Mutations of a nanobody against a high-potential iron-sulfur protein

The target is a bacterial high-potential iron-sulfur protein: MSNLNRRTFFKISAGTIIGVTAGSISLSALAAEQLKLDDPLAAAMRYSHKSEIADQNCNNCSLVQGEAGPEWRPCAIFPGKLVASEGWCAAWAKKAA

The starting nanobody, numbered sequentially along its chain, is: EVQLVESGGGLVKPGGSLRLSCAASGFSDHYEFLAWFRQAPGKEREFVSAILMGVPTLYADSVKGRFTISRDNAKNSLYLQMNSLRAEDTAVYYCAAIEEPRGPLRDDEYWDYWGQGTLVTVSS

Structure prediction before any mutation:
């Protein structure tokens, strides 16, 4: 999944084509949907929007992507979806300091 | 009578490679959640890698880029290819399985089936 490493936002730089700015729009910003609890993979991984485990959530998970701050962030194991930053799943791993 | 049997451990020099195998038996279906853990002398058992249902594999940070987990569903086998081995990789390596996660996958408490382990020694 190397193509999800960096956002395609580089294509929105100066010279943006009016209307459709192909490659200027971050995939995470336009196409991504919030992960639903009934998504089969989310259910299998015991994903929840609000972590019940102290000190473990998507904000401090090594799999979370994108900038810190937003309530909804991309996650490496849920491609094309946003996870709740205070959420959790069984794949959780502590982010390296 | 679920059984997991590890093999492939041995003595290897730093920088070397080794491939571990885990044969699973006692199941009618393939397990979807399989992992490797390891325990170095005097340390607690720690997560190494896992293969999960339909998702990218998981790795501990200390082994990323050096270890590759894989499975062969036809043989009910799990593998761990270990490259660029270091002295700190010396440990007993355990294969583990669960049917469904019930807690954090990186905590060994939440894995139900375990092999007996295979020793890997990385030494000059």
């Amino acid at each position: 999944m190397s193509n999800l490493n960096r956002r395609t936002f580089f294509k929105i730089s100066a010279g943006t084509i009016i209307g459709v700015t192909a490659g200027s729009i971050s995939l995470s910003a336009l196409a991504a949907e919030q992960l639903k609890l009934d998504d089969p993979l989310a259910a299998a991984m015991r994903y929840s929007h609000k972590s019940e485990i102290a000190d473990q959530n998507c904000n401090n998970c090594s799999l979370v992507q994108g900038e810190a701050g937003p309530e909804w962030r991309p996650c490496a194991i849920f491609p094309g979806k946003l996870v709740a930053s205070e959420g959790w799943c069984a794949a959780w791993a502590k982010k390296a300091a | 009578e679920v059984q997991l049997v590890e093999s492939g451990g041995g003595l290897v020099k730093p920088g070397g490679s080794l491939r571990l195998s885990c044969a699973a038996s006692g199941f009618s279906d393939h397990y979807e959640f399989l992992a490797w853990f390891r325990q170095a002398p005097g340390k607690e058992r720690e997560f190494v890698s896992a293969i999960l249902m339909g998702v990218p594999t998981l790795y501990a940070d200390s082994v990323k880029g050096r270890f590759t987990i894989s499975r062969d569903n036809a043989k009910n086998s799990l593998y761990l290819q270990m490259n660029s081995l270091r002295a700190e990789d010396t440990a007993v390596y355990y294969c583990a399985a669960i049917e469904e996660p019930r807690g954090p996958l990186r905590d060994d408490e939440y894995w139900d089936y375990w092999g007996q382990g295979t020793l890997v020694t990385v030494s000059s």

All structures here are computed, so every effect on binding is a prediction rather than a measurement.

The mutation P56V, in CDR2, is predicted to stabilize the complex. Pro56 only grazes the target's Ile77, whereas valine rests against both Ile77 and Leu41. Nearby contacts shift too: the binder's Val55 leaves Leu41, its Met53 settles against target Leu41 and Ala44, and its Phe33 reaches Ala44. The gain probably reflects a better fit across this whole nonpolar patch. This mutant becomes the working design.

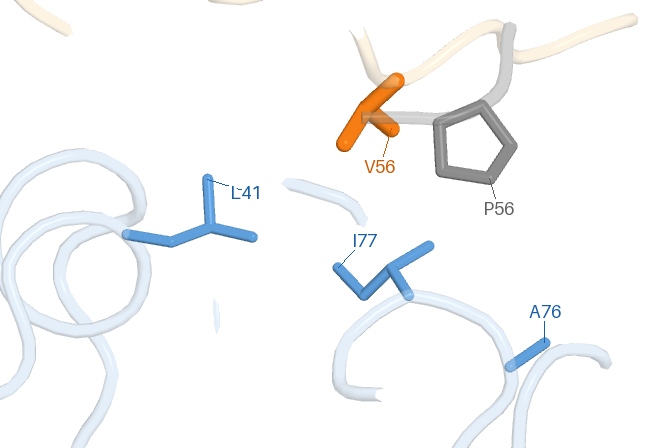
P56V is shown with the old side chain in gray, the new one in orange, and target residues Leu41, Ala76 and Ile77 in blue. Only one of the repeated predictions is pictured each time, with dashes for its possible hydrogen bonds; the text follows the consensus of the predictions, so the two can differ.

With R106G, in CDR3, predicted binding is weaker. In the working design, Arg106 forms a hydrogen bond to the backbone of the target's Trp92 and lies against Ala93. Glycine has no side chain to do either and makes no lasting contact with the target, which plausibly accounts for the loss. Arginine stays.

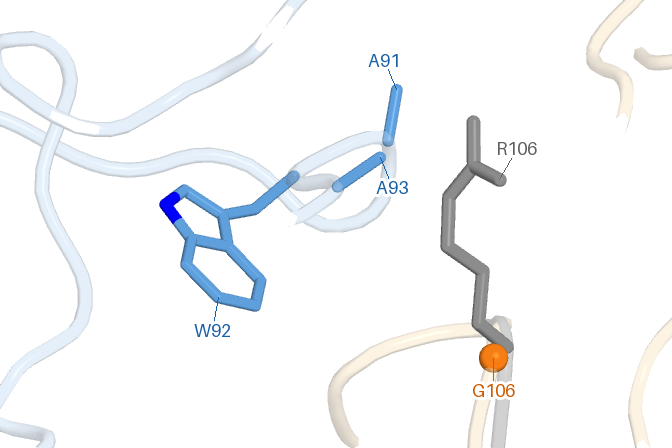
R106G is shown beside target residues Ala91, Trp92 and Ala93.

R106H leaves predicted binding essentially unchanged. Histidine keeps the hydrogen bond to the target's Trp92 backbone and leans on Trp92 instead of Ala93, while the binder's Pro104 loses contact with target Ile53. Because histidine is usually neutral, the result suggests that a full positive charge is not required here. With no gain, the mutation is not carried forward.

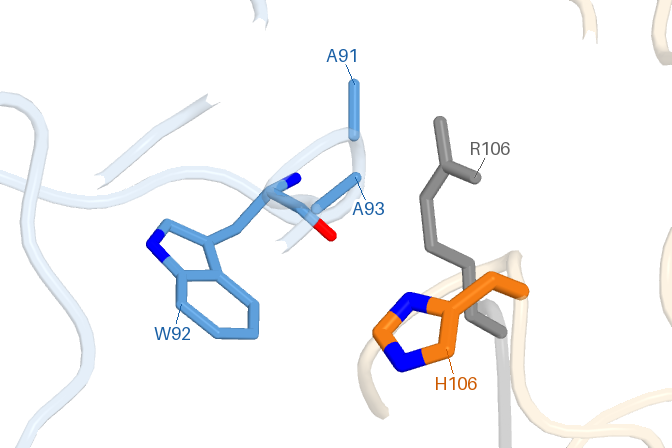
R106H appears with Ala91, Trp92 and Ala93 of the target.

P101Q, also in CDR3, is expected to reduce affinity greatly. Pro101 sits against the target's Ala90, and its backbone accepts a hydrogen bond from target Arg46. The glutamine mutant cannot be placed reliably on the target, so there are no new contacts to interpret. One possibility is that a longer, polar side chain finds no room where the loop approaches so closely.

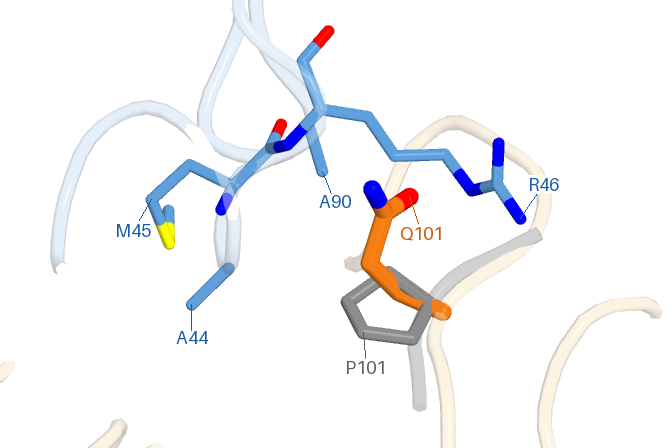
The site of P101Q is shown with target residues Ala44, Met45, Arg46 and Ala90.

Predicted binding is about the same after M53L, in CDR2. Leucine covers the target's Leu41 and Ala44 just as methionine does. The two side chains are nonpolar and similar in volume, and this helical surface seems to accept either. The working design keeps Met53.

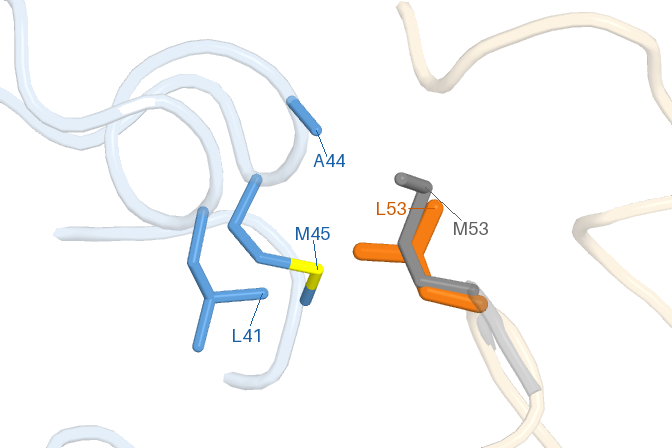
M53L is drawn next to the target's Leu41, Ala44 and Met45.

The CDR3 mutation R106Y is predicted to destabilize the complex. Tyrosine lies against the target's Trp92 but lacks arginine's hydrogen bond to that backbone and its contact with Ala93. The binder's Pro104 also parts from target Ile53. Histidine gives up the same Ala93 and Ile53 contacts without penalty, so the missing hydrogen bond is the likelier cause.

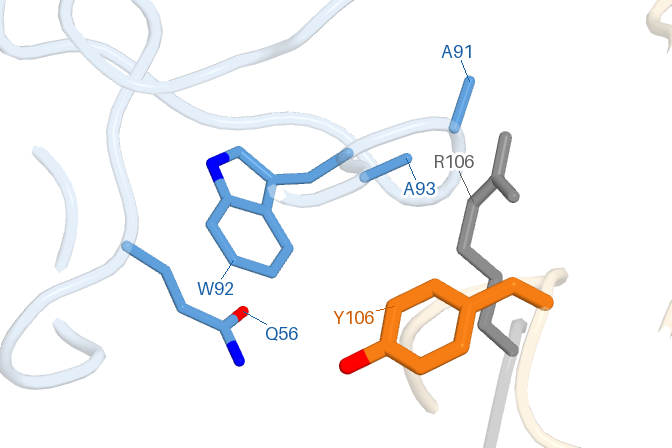
R106Y is shown among target residues Gln56, Ala91, Trp92 and Ala93.

With P101A, in CDR3, predicted binding is improved. Alanine preserves the backbone hydrogen bond with the target's Arg46 and gives up proline's contact with Ala90, so the contacts alone do not explain the gain. A small residue free of proline's ring may let the loop settle more comfortably, an idea consistent with the poor result for the larger glutamine. The working design now carries P56V+P101A.

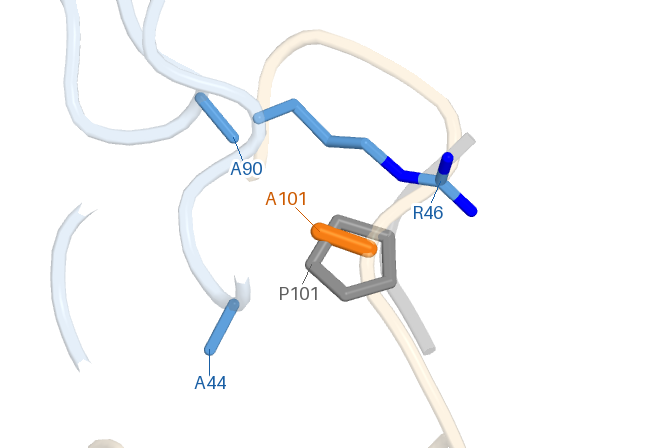
P101A appears alongside the target's Ala44, Arg46 and Ala90.

In CDR1, F33V is expected to reduce affinity. Phe33 rests on the target's Ala44, whereas valine touches Met45. The binder's Ala101 gains a backbone-to-backbone hydrogen bond with Ala44 and a contact with Met45, but its Met53 loses Ala44. The new interactions apparently fail to make up for the aromatic ring and the nonpolar cover over Ala44, and phenylalanine is retained.

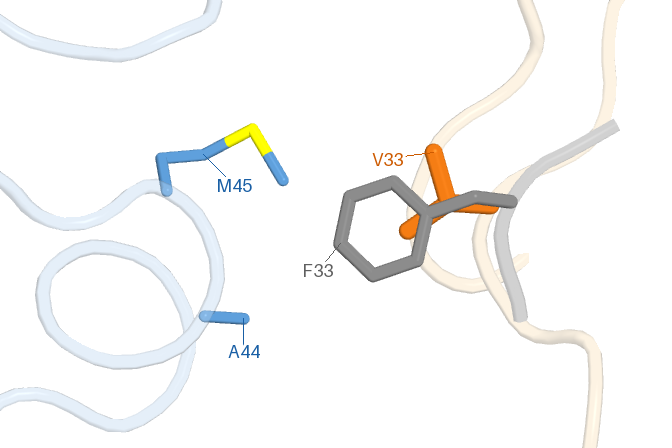
F33V is shown with target residues Ala44 and Met45.

F33Y makes no appreciable difference to predicted binding. Tyrosine keeps the aromatic ring and adds a hydroxyl group, and the nonpolar contact with the target's Ala44 gives way to a hydrogen bond with that residue's backbone. The exchange appears to be roughly even, perhaps because polar groups must give up bonds to water before pairing with each other. Phe33 remains in the working design.

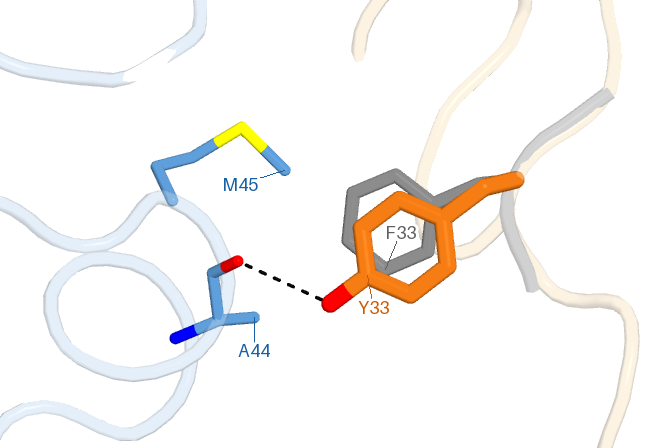
F33Y is drawn beside Ala44 and Met45 of the target.

L58F, in CDR2, is predicted to destabilize the complex severely. Phenylalanine touches the target's Ala91 as leucine does, but over in CDR3 the backbone of Ala101 loses its hydrogen bond with target Arg46. The larger, rigid ring may shift the way the nanobody sits, so that the cost appears in another loop.

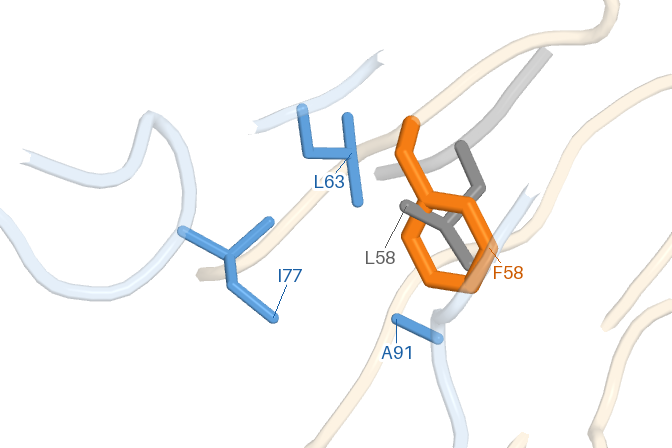
L58F is shown with the target's Leu63, Ile77 and Ala91.

For L58Y, predicted binding is also much weaker than for the working design. Tyrosine reaches the target's Leu63 as well as Ala91, and the backbone of the binder's Arg102 takes over from Ala101 in bonding to target Arg46. Meanwhile, the binder's Val56 loses its contact with target Leu41. Both aromatic replacements thus disturb contacts elsewhere, which suggests that the space suits leucine's size and shape. Leu58 stays.

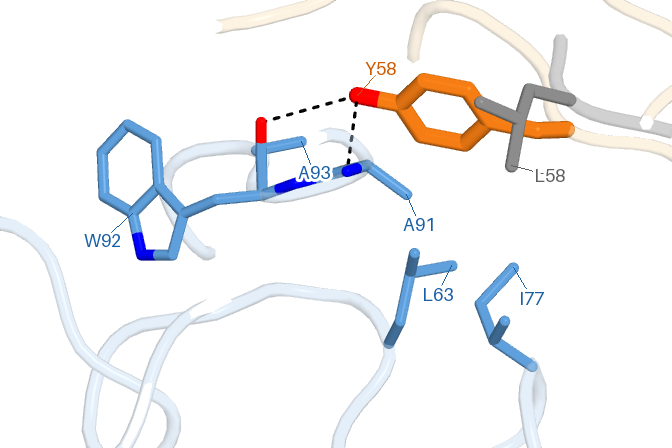
L58Y appears among target residues Leu63, Ile77, Ala91, Trp92 and Ala93.

The CDR3 mutation A101H is expected to reduce affinity sharply. Ala101 engages the target's Arg46 through its backbone, while the histidine mutant has no dependable bound arrangement from which to read contacts. Taken with the glutamine result, this points to a size limit at position 101, where alanine and proline fit and longer side chains apparently do not.

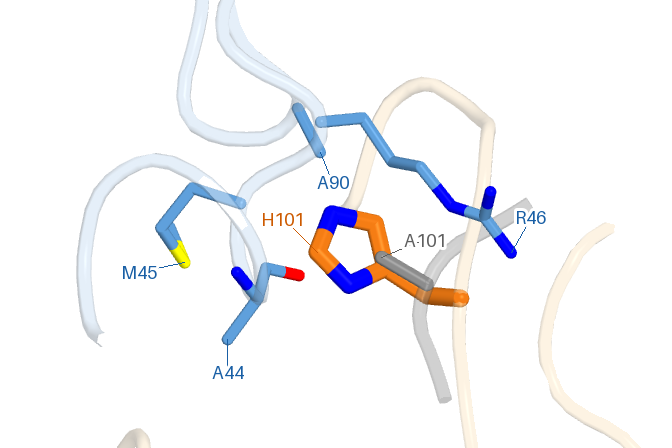
The A101H mutant is laid onto the working design's pose, with target residues Ala44, Met45, Arg46 and Ala90 drawn.

At the neighboring position, E100Y gives reduced predicted binding. Glu100 only brushes the target's Arg46 in the current model, although the pair form a salt bridge in the starting complex. Tyrosine finds no stable partner, and the hydrogen bond between the binder's Ala101 and Arg46 disappears. The negative charge may help hold the arginine near the loop, and glutamate is kept.

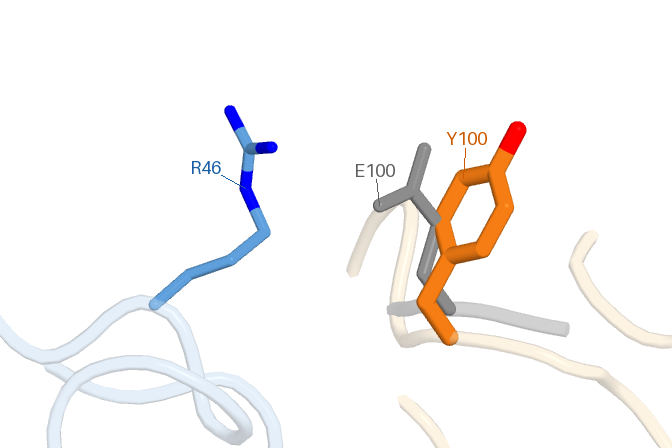
E100Y is shown with the target's Arg46.

V56G, in CDR2, is predicted to destabilize the complex greatly. Glycine loses valine's contacts with the target's Leu41 and Ile77, and the binder's Ala101 again loses its bond to target Arg46. Valine now outranks both proline and glycine here, probably because its branched, nonpolar side chain spans Leu41 and Ile77. Glycine's flexibility may add to the cost.

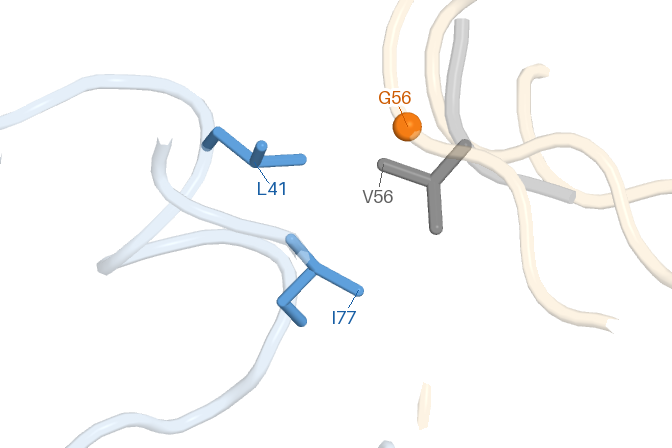
V56G is drawn with target residues Leu41 and Ile77.

With R106K, in CDR3, predicted binding is much weaker. In the current working design, Arg106 lies against the target's Ala93 without the earlier hydrogen bond to Trp92. Lysine keeps both that contact and the positive charge, and the binder's Tyr31 even gains a contact with target Ala44. The contacts do not account for so large a loss, but charge alone is evidently not enough at this position.

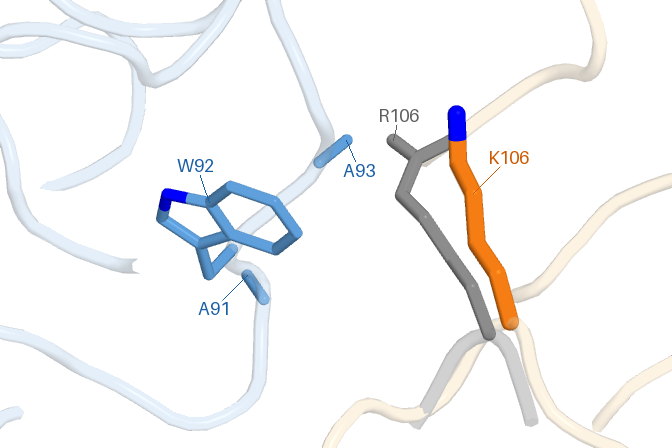
R106K appears next to the target's Ala91, Trp92 and Ala93.

L52I, in CDR2, is expected to enhance affinity. Leucine and isoleucine both press against the target's Met45, and no change of partners explains the difference. The two are isomers, so moving the branch closer to the backbone may simply give a better match to the methionine's shape. The mutation joins the working design.

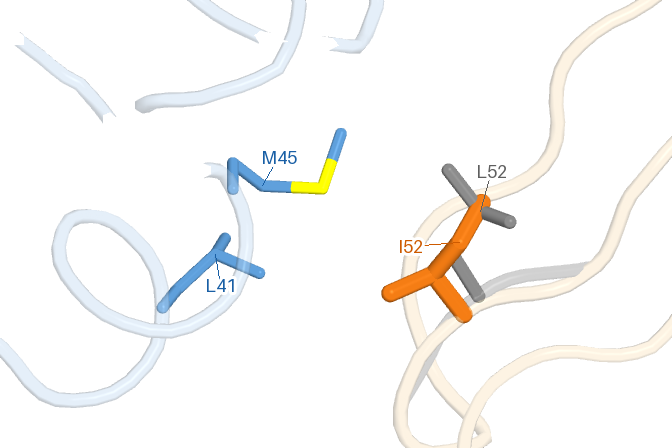
L52I is shown beside target residues Leu41 and Met45.

After F33I, in CDR1, predicted binding is reduced. Isoleucine scarcely reaches the target's Ala44, on which phenylalanine rests, and a new contact between the binder's Met53 and target Pro40 does not compensate. Valine and isoleucine both fall short where tyrosine is tolerated, which suggests that position 33 needs the reach or flat shape of an aromatic ring. Phe33 is retained.

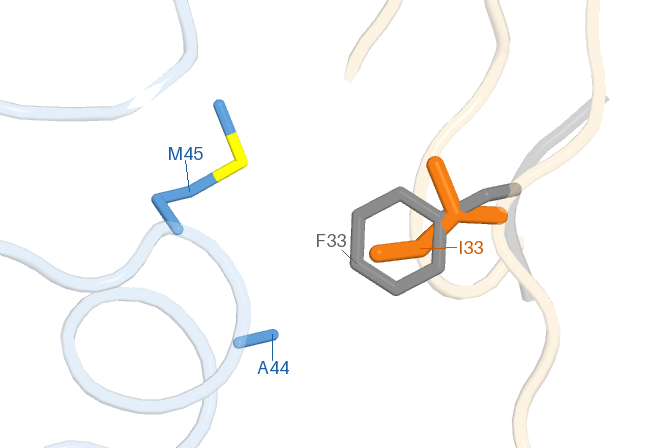
F33I is drawn with Ala44 and Met45 of the target.

The best design of the series carries L52I+P56V+P101A. Its predicted binding is much stronger than that of the starting nanobody, although confidence in the modeled interface is only moderate. Its sequence is: EVQLVESGGGLVKPGGSLRLSCAASGFSDHYEFLAWFRQAPGKEREFVSAIIMGVVTLYADSVKGRFTISRDNAKNSLYLQMNSLRAEDTAVYYCAAIEEARGPLRDDEYWDYWGQGTLVTVSS

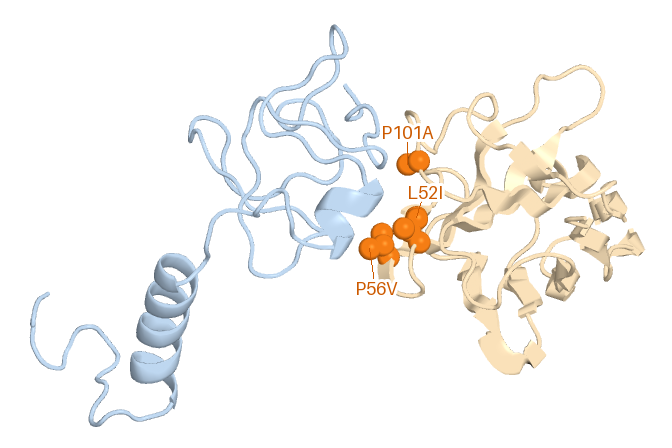
The whole final complex is shown with the target in pale blue, the binder in pale orange, and the side chains that differ from the start as orange spheres.

Against this target, the predictions favor a closely fitted nonpolar surface built from medium-sized side chains in CDR2. Isoleucine at binder position 52 meets the target's Met45, methionine or leucine at 53 covers Leu41 and Ala44, valine at 56 spans Leu41 and Ile77, and leucine at 58 rests on Ala91. From CDR1, phenylalanine or tyrosine at 33 engages target Ala44.

In CDR3, the predictions favor glutamate at 100, which forms a salt bridge with the target's Arg46 in the final model, and a small alanine at 101, whose backbone bonds to the same arginine. Position 106, beside target Trp92 and Ala93, suits arginine, with histidine comparable in the one design where it is tried. The binder's Pro104 lies on target Trp88, and its Leu105 touches Met45 and Ala90 and pairs with the Ala90 backbone, though no mutant tests either position.

The substitutions to avoid, on these predictions, are aromatic rings at 58, long side chains at 101, glycine or proline at 56, valine or isoleucine at 33, tyrosine at 100, and glycine, tyrosine or lysine at 106. Several disfavored mutants lose the hydrogen bond between the binder's Ala101 and the target's Arg46, so that bond is worth checking even after a change in another loop.